Our target was the DNA sulfur modification protein DndE from Actinomycetes: MPIDNIKLSQQARDQLVTLKRRTKIAHWNVLCRWAFCRSLAEPAPPPAAKHPADSNVEMNWRTFAGTHGDIYWALLRQRCHNDGLPLDEETLAQQFRIHLHRGIGYLVGDPNMKTITDLLDLAVDPPAA

Our starting point was a 72-residue minibinder: MKRRLLFSVFDEDGLTPLQRIIRRMMIEDFLAEMKEQGALQDIVDEMREALERGSSRREFRRLARRFKRRYR

Folding the sequences together gives this model.
Amino acid sequence: MPIDNIKLSQQARDQLVTLKRRTKIAHWNVLCRWAFCRSLAEPAPPPAAKHPADSNVEMNWRTFAGTHGDIYWALLRQRCHNDGLPLDEETLAQQFRIHLHRGIGYLVGDPNMKTITDLLDLAVDPPAA
Amino acid sequence: MKRRLLFSVFDEDGLTPLQRIIRRMMIEDFLAEMKEQGALQDIVDEMREALERGSSRREFRRLARRFKRRYR
Repeated sequence: MPIDNIKLSQQARDQLVTLKRRTKIAHWNVLCRWAFCRSLAEPAPPPAAKHPADSNVEMNWRTFAGTHGDIYWALLRQRCHNDGLPLDEETLAQQFRIHLHRGIGYLVGDPNMKTITDLLDLAVDPPAA
Repeated sequence: MKRRLLFSVFDEDGLTPLQRIIRRMMIEDFLAEMKEQGALQDIVDEMREALERGSSRREFRRLARRFKRRYR
């Protein structure tokens, strides 16, 4: 069962407000999906972190994932497997929050992330490693 | 369908299957957002078609550059 409640930290909410202004994207879930994908694309496993659920931004899995929920869940499971983690529900829920919050931080902190076309560039022209 | 993606969500970049699916999802979200905004629908349709037929990164990048020149 996918995650029933996704509640952002206050820091992540503030970061998403900045991203909404930069990209002109109206919907939190769209930005969250890009953030999640950005973190999944990062080869380094994310550090363990607890992200407090202390903002007023919350959504269920269906709202987050839209019509591709099975794909996003499968991507998370595959990433956790590749990182050597167990695939129990608690681990997956923790890793989802970690990846979501890391991704938001990556997008807001990226000096090349100024408009929506920069999000397209992330997918088309992967960063030099 | 994700496994079959007709996939060149950029095979030439040496990406793992996981990375290619991630890139696909990012492009699909971009195209869905542009369709919602109603922006540059001719180019958006071209990019959608290229994605579905598994075009090369070079071909898709050319479409993306045309999009960026017209989008402000």

The site on DndE was mostly helical, with a hydrophobic surface running from Ile71 and Leu75, past Trp34 and Cys37, to Ile116, Leu120 and Val124. Polar residues such as Lys24, Arg33 and Asp125 bordered it. The binder laid its first helix across this surface, while its third helix met the target between Thr117 and Asp125.

Every structure and binding outcome here came from prediction, and none was measured. Each candidate was made from the best design so far, the parent sequence, and replaced it only by ranking higher.

We begin with I21L, in the binder's first helix, which left predicted binding unchanged. Isoleucine had rested against target Leu75, and leucine reached Ile71 as well. The two side chains are alike in size and greasiness, and the added contact brought no evident benefit.

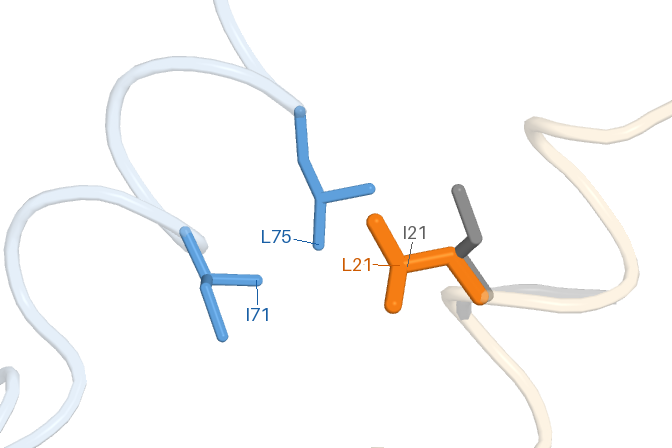
I21L is shown by target Ile71 and Leu75, with the old side chain gray, the new one orange and target residues blue. The close-ups each come from a single predicted structure, whose polar contacts are dashed; a bond that most other predictions lack is treated as absent in the text.

L18H ranked level with the parent sequence. Histidine kept the leucine's contacts with target Leu75, Gln78 and Arg79, and added a hydrogen bond to the Leu75 backbone. That bond may have just offset the cost of burying a more polar group.

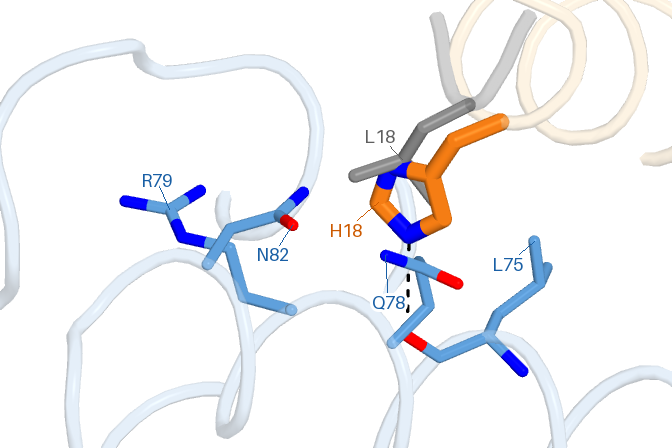
L18H is shown with target Leu75, Gln78, Arg79 and Asn82.

M26A/D29P greatly reduced predicted binding. In the middle of the first helix, Ala26 still met target Trp34 and Cys37 but lost the methionine's reach to Leu122 and Ala123. Binder Pro29 gave up the aspartate's salt bridge to target Arg33 and hydrogen bond to Tyr72. Proline also tends to disrupt helices, so either mutation could have done the damage.

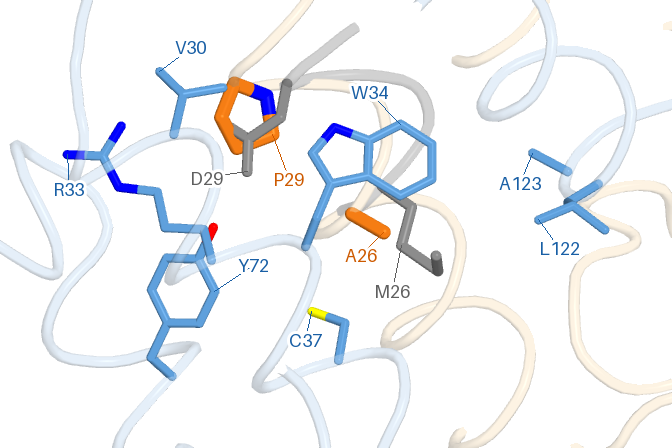
M26A/D29P appears among target Arg33, Trp34, Cys37, Tyr72, Leu122 and Ala123.

The candidate F30I/F60R ranked far lower. Binder Phe30 had sat against target Trp34, Ile116 and Leu120, and binder Phe60, in the third helix, against Val124. The mutant could not be placed reliably on the target, so its contacts were unknown, though losing both aromatic rings plausibly undermined the hydrophobic face.

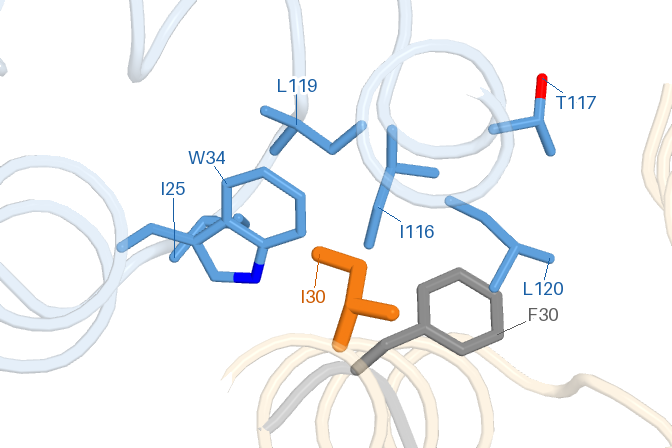
F30I is drawn with target Trp34, Ile116 and Leu120.

A64T, in the third helix, made no appreciable difference to the ranking. Threonine touched target Leu120 just as alanine had, suggesting room for a slightly larger side chain but no reward for it.

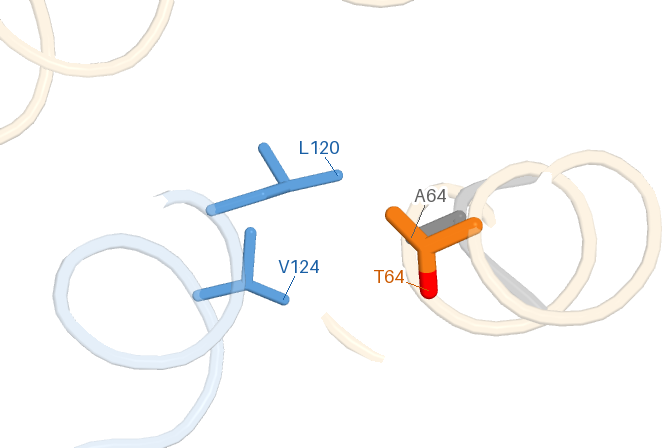
A64T is shown beside target Leu120 and Val124.

R23G was disfavored by the calculation. This first-helix arginine had hydrogen-bonded to the backbone of target Ala123 and leaned on Pro126. Glycine only grazed Ala123, and binder Met26 lost touch with that residue too. New contacts from binder Phe7 apparently could not compensate, and glycine may also have loosened the helix.

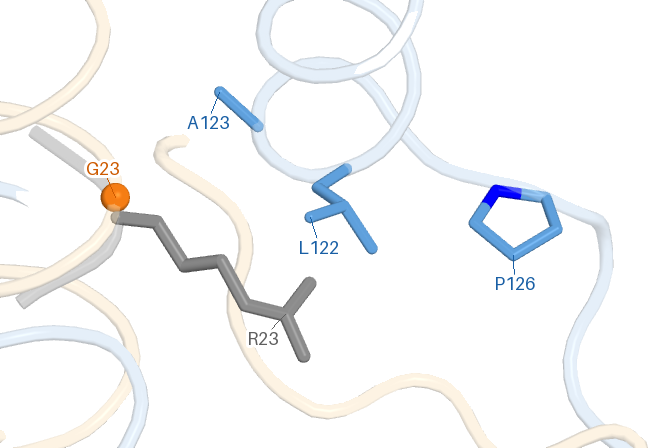
R23G appears with target Leu122, Ala123 and Pro126.

With I27L/Q37M, predicted binding stayed about the same. Binder Leu27 took over the isoleucine's contact with target Ala123. Farther along the helix, Met37 settled against target Lys24 and Ile25, where glutamine had only brushed Lys24. Binder Glu33 meanwhile lost target Ile116, so gains and losses may have cancelled.

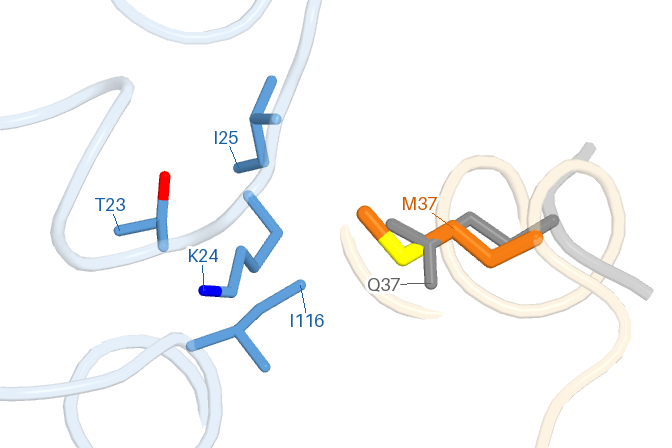
Q37M is shown near target Thr23, Lys24, Ile25 and Ile116.

E33R/R57M was neither favored nor disfavored. Binder Arg33 gave up most of the glutamate's packing against target Ile25 and Ile116. In the third helix, Met57 lost the arginine's salt bridge to target Asp125 and hydrogen bond to the Val124 backbone. Binder Arg61 picked up that backbone bond, perhaps cushioning the loss.

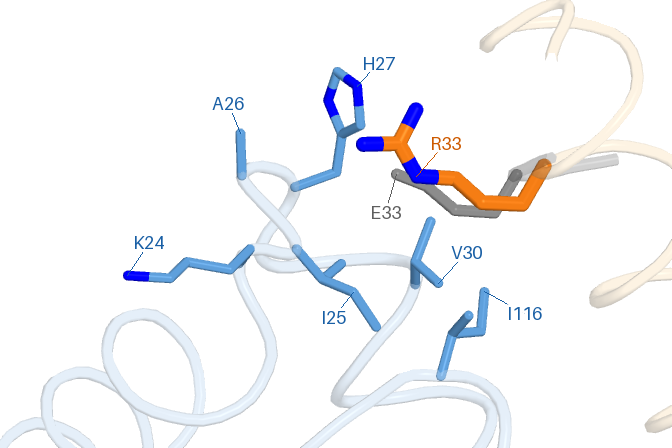
E33R is drawn among target Ile25, His27, Val30 and Ile116.

M26F/Y71V was less likely to bind, by the model. Binder Phe26 kept most of the methionine's partners but traded target Leu122 for Arg38. Near the binder's C terminus, Tyr71 had covered target Ile116 and Thr117, whereas valine scarcely reached Thr117. Either a poorly fitting ring or that lost coverage could explain the drop.

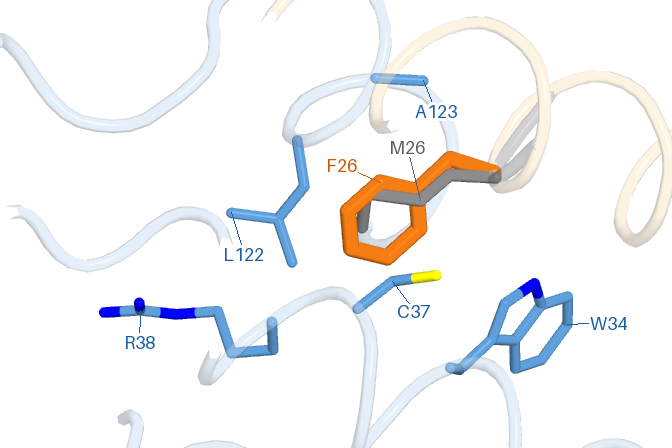
M26F appears with target Trp34, Cys37, Arg38, Leu122 and Ala123.

The modelled interface deteriorated with M34R/E36R. Binder Arg34 still lay against target Ile116, but brought a charge to a hydrophobic spot that methionine had occupied. Binder Arg36 lost the glutamate's hydrogen bond to target His27. Binder Phe67 and Tyr71 also shed contacts, and the blame could not be divided between the mutations.

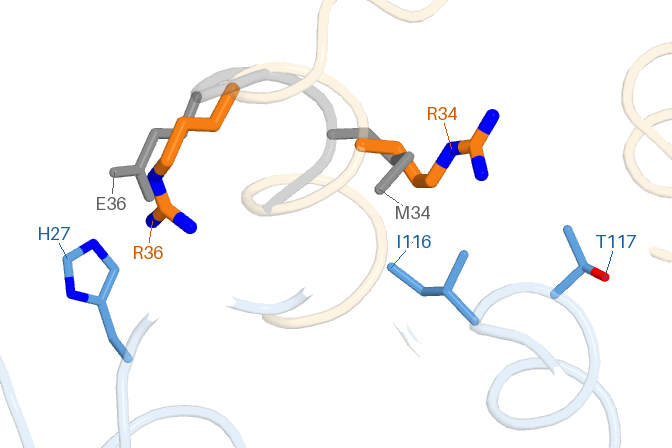
M34R/E36R is shown by target His27, Ile116 and Thr117.

D29M/E33Q improved predicted binding and became the parent sequence. Binder Met29 surrendered the aspartate's salt bridge to target Arg33 and hydrogen bond to Tyr72, and lay along Arg33 and Trp34. Binder Gln33 kept the glutamate's contacts with target Ile25 and Ile116. Both mutations removed a negative charge beside hydrophobic residues, which probably made it cheaper to strip away water. A salt bridge does not always repay that cost.

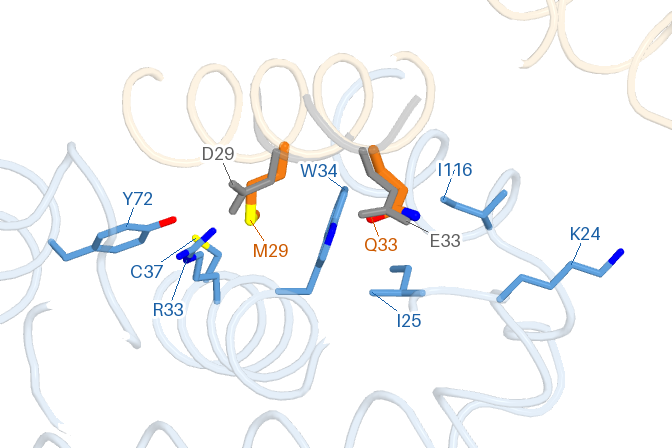
D29M/E33Q is drawn with target Ile25, Arg33, Trp34, Tyr72 and Ile116.

On that new background, I21V/M26I ranked lower. Binder Val21 still met target Leu75, and binder Ile26 retained target Trp34, Cys37, Leu122 and Ala123, so the contacts did not explain the result. Both new residues branch close to the backbone, and they may have fitted less snugly than their longer predecessors.

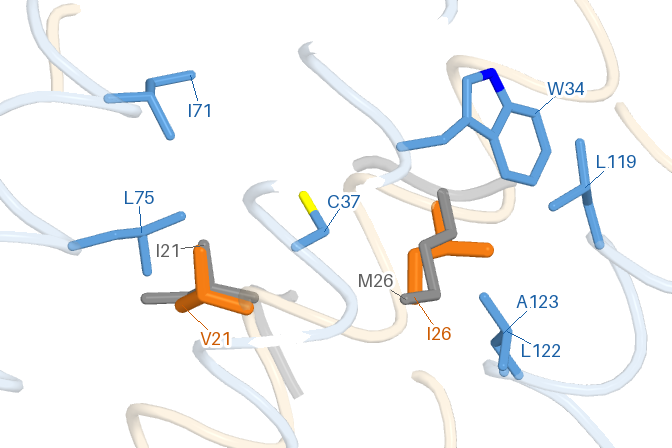
I21V/M26I appears among target Trp34, Cys37, Leu75, Leu122 and Ala123.

Predicted binding was reduced by M29F/R57E. Binder Phe29 added target Cys37 and Tyr72 to the methionine's partners, but binder Ile22 came away from target Leu75. Binder Glu57, replacing an arginine that now rested on target Pro126, put a negative charge near Asp125. Repulsion there, or crowding by the ring, may have outweighed the extra packing.

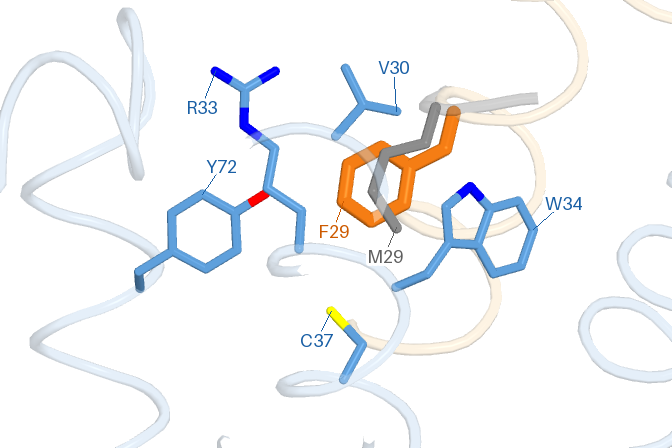
M29F is shown with target Arg33, Trp34, Cys37 and Tyr72.

The calculation disfavored F30L. Leucine held on to target Trp34 and Leu120 but no longer reached Ile116, which also lost its contact with binder Met34. As a single mutation, this was cleaner evidence than F30I/F60R that the patch probably needed the breadth of an aromatic ring.

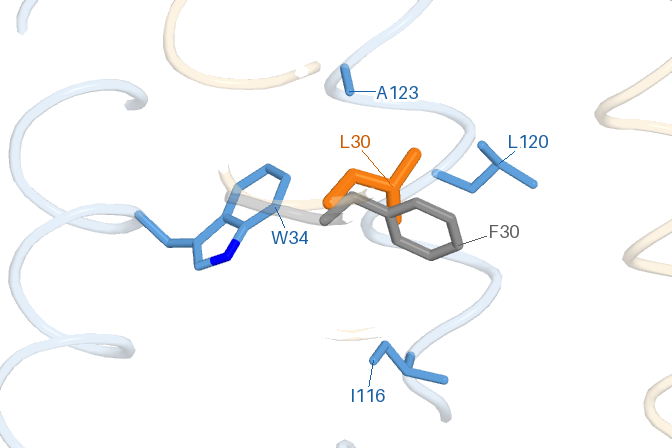
F30L is drawn beside target Trp34, Ile116, Leu120 and Ala123.

M25E/Q33E left the ranking essentially where it was, and was not kept. Binder Met25 had nestled among target His68, Ile71 and Tyr72, and glutamate exchanged part of that packing for hydrogen bonds to His68 and Tyr72. The restored binder Glu33 had the same partners as glutamine. This hinted that Met29 mattered more in the earlier gain, although M25E clouded the comparison.

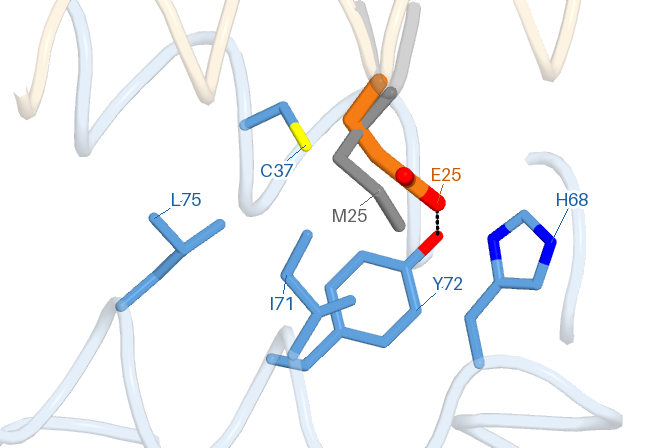
M25E appears near target His68, Ile71 and Tyr72.

E36F made the design less likely to bind, by the model. In the parent sequence, Glu36 made only glancing contact with target His27, and phenylalanine found no lasting partner. The contacts explained little, but a hydrophobic ring left in solvent, or the loss of an acid near His27, might have been costly.

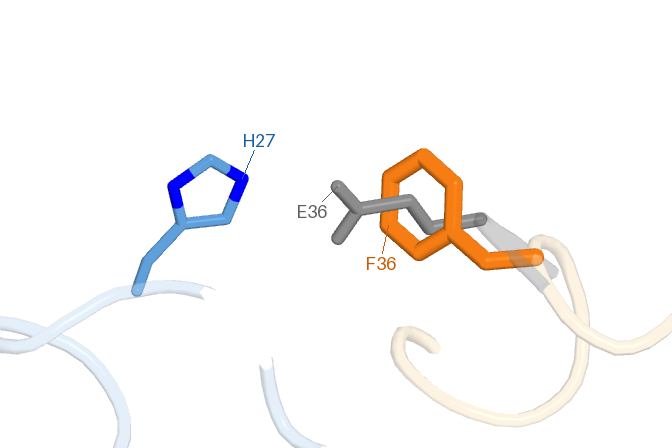
E36F is shown with target His27.

M25I/M34E ranked below the parent sequence. Binder Ile25 swapped target His68 for Leu75, while binder Ile22 lost its own hold on Leu75. Binder Glu34 let go of target Ile116 altogether. Charges of either sign at binder position 34 had now accompanied a drop, suggesting a hydrophobic preference, though neither was tested alone.

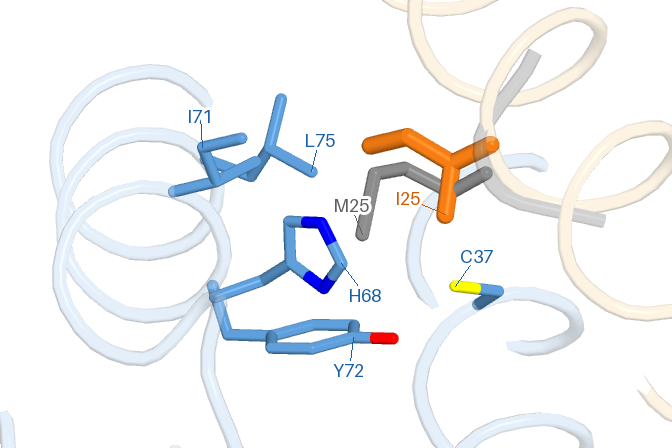
M25I is drawn among target His68, Ile71, Tyr72 and Leu75.

I21L/Q37R was favored by the calculation and carried forward. Binder Leu21 met target Leu75 as isoleucine had. Binder Arg37 hydrogen-bonded to the backbones of target Thr23 and Lys24, residues that glutamine had merely skimmed. Arginine's long reach and hydrogen-bond donors suit exposed carbonyls. Since I21L alone had been neutral in the starting design, Arg37 was the likelier source of the gain.

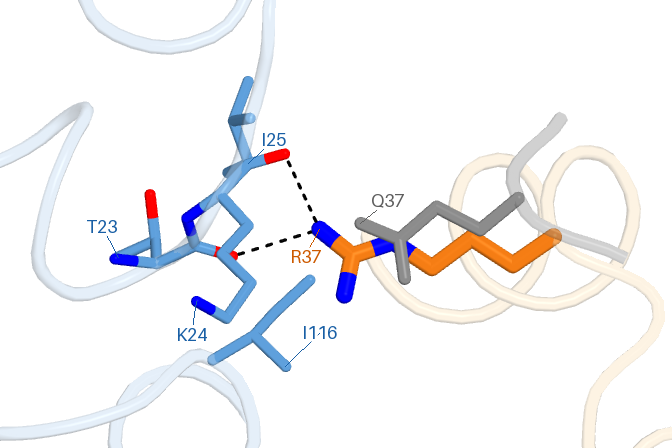
Q37R appears by target Thr23, Lys24, Ile25 and Ile116.

With L18F, the modelled interface improved, and this candidate became the parent sequence. Phenylalanine had the same partners as leucine, target Leu75, Gln78 and Arg79. Its broad nonpolar ring may have covered their aliphatic portions better than leucine or histidine could. Distant contacts shifted too: binder Met47 and Phe67 gained target Leu120, while binder Arg57 lost its salt bridge to Asp125.

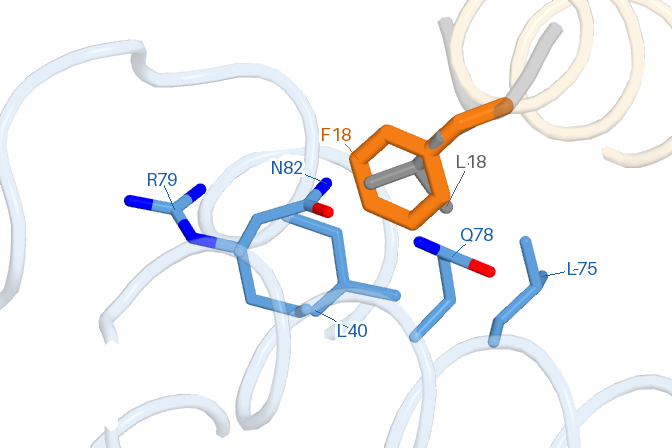
L18F is shown with target Leu40, Leu75, Gln78, Arg79 and Asn82.

The best design overall therefore carried L18F/I21L/D29M/E33Q/Q37R. It ranked far higher than the start, and its interface was predicted with confidence.

Its sequence was: MKRRLLFSVFDEDGLTPFQRLIRRMMIEMFLAQMKERGALQDIVDEMREALERGSSRREFRRLARRFKRRYR

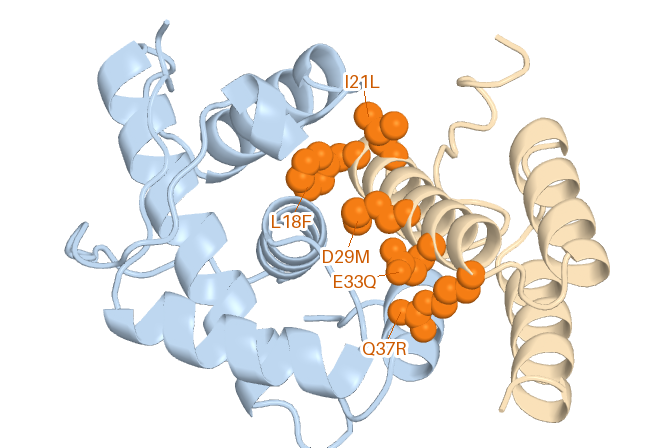
The whole final complex is shown with the target pale blue, the binder pale orange and the side chains that differ from the start as orange spheres.

So what did DndE want from a binder? The predictions favored a long hydrophobic face on the first helix. At one end, binder Phe18, Leu21 and Ile22 gathered around target Leu75. In the middle, flexible methionines at binder positions 26 and 29 met target Trp34, and the ring of binder Phe30 spanned target Trp34, Ile116 and Leu120. At the far end, binder Met34 covered target Ile116, and binder Arg37 donated hydrogen bonds to the target backbone. Binder Phe60, Phe67 and Tyr71 added aromatic support, while binder Arg61 and Lys68 paired with target Asp125 and Asp121.

The calculation tolerated some variety at binder positions 27, 33 and 64, and a hydrogen-bonding glutamate at 25. It disfavored shrinking binder Phe30, and placing glycine at 23 or phenylalanine at 36. With less certainty, because the mutations came in pairs, it also argued against replacing binder Met26, Phe60 or Tyr71, putting proline or a ring at 29, charging position 34, or setting an acid at 57 beside target Asp125.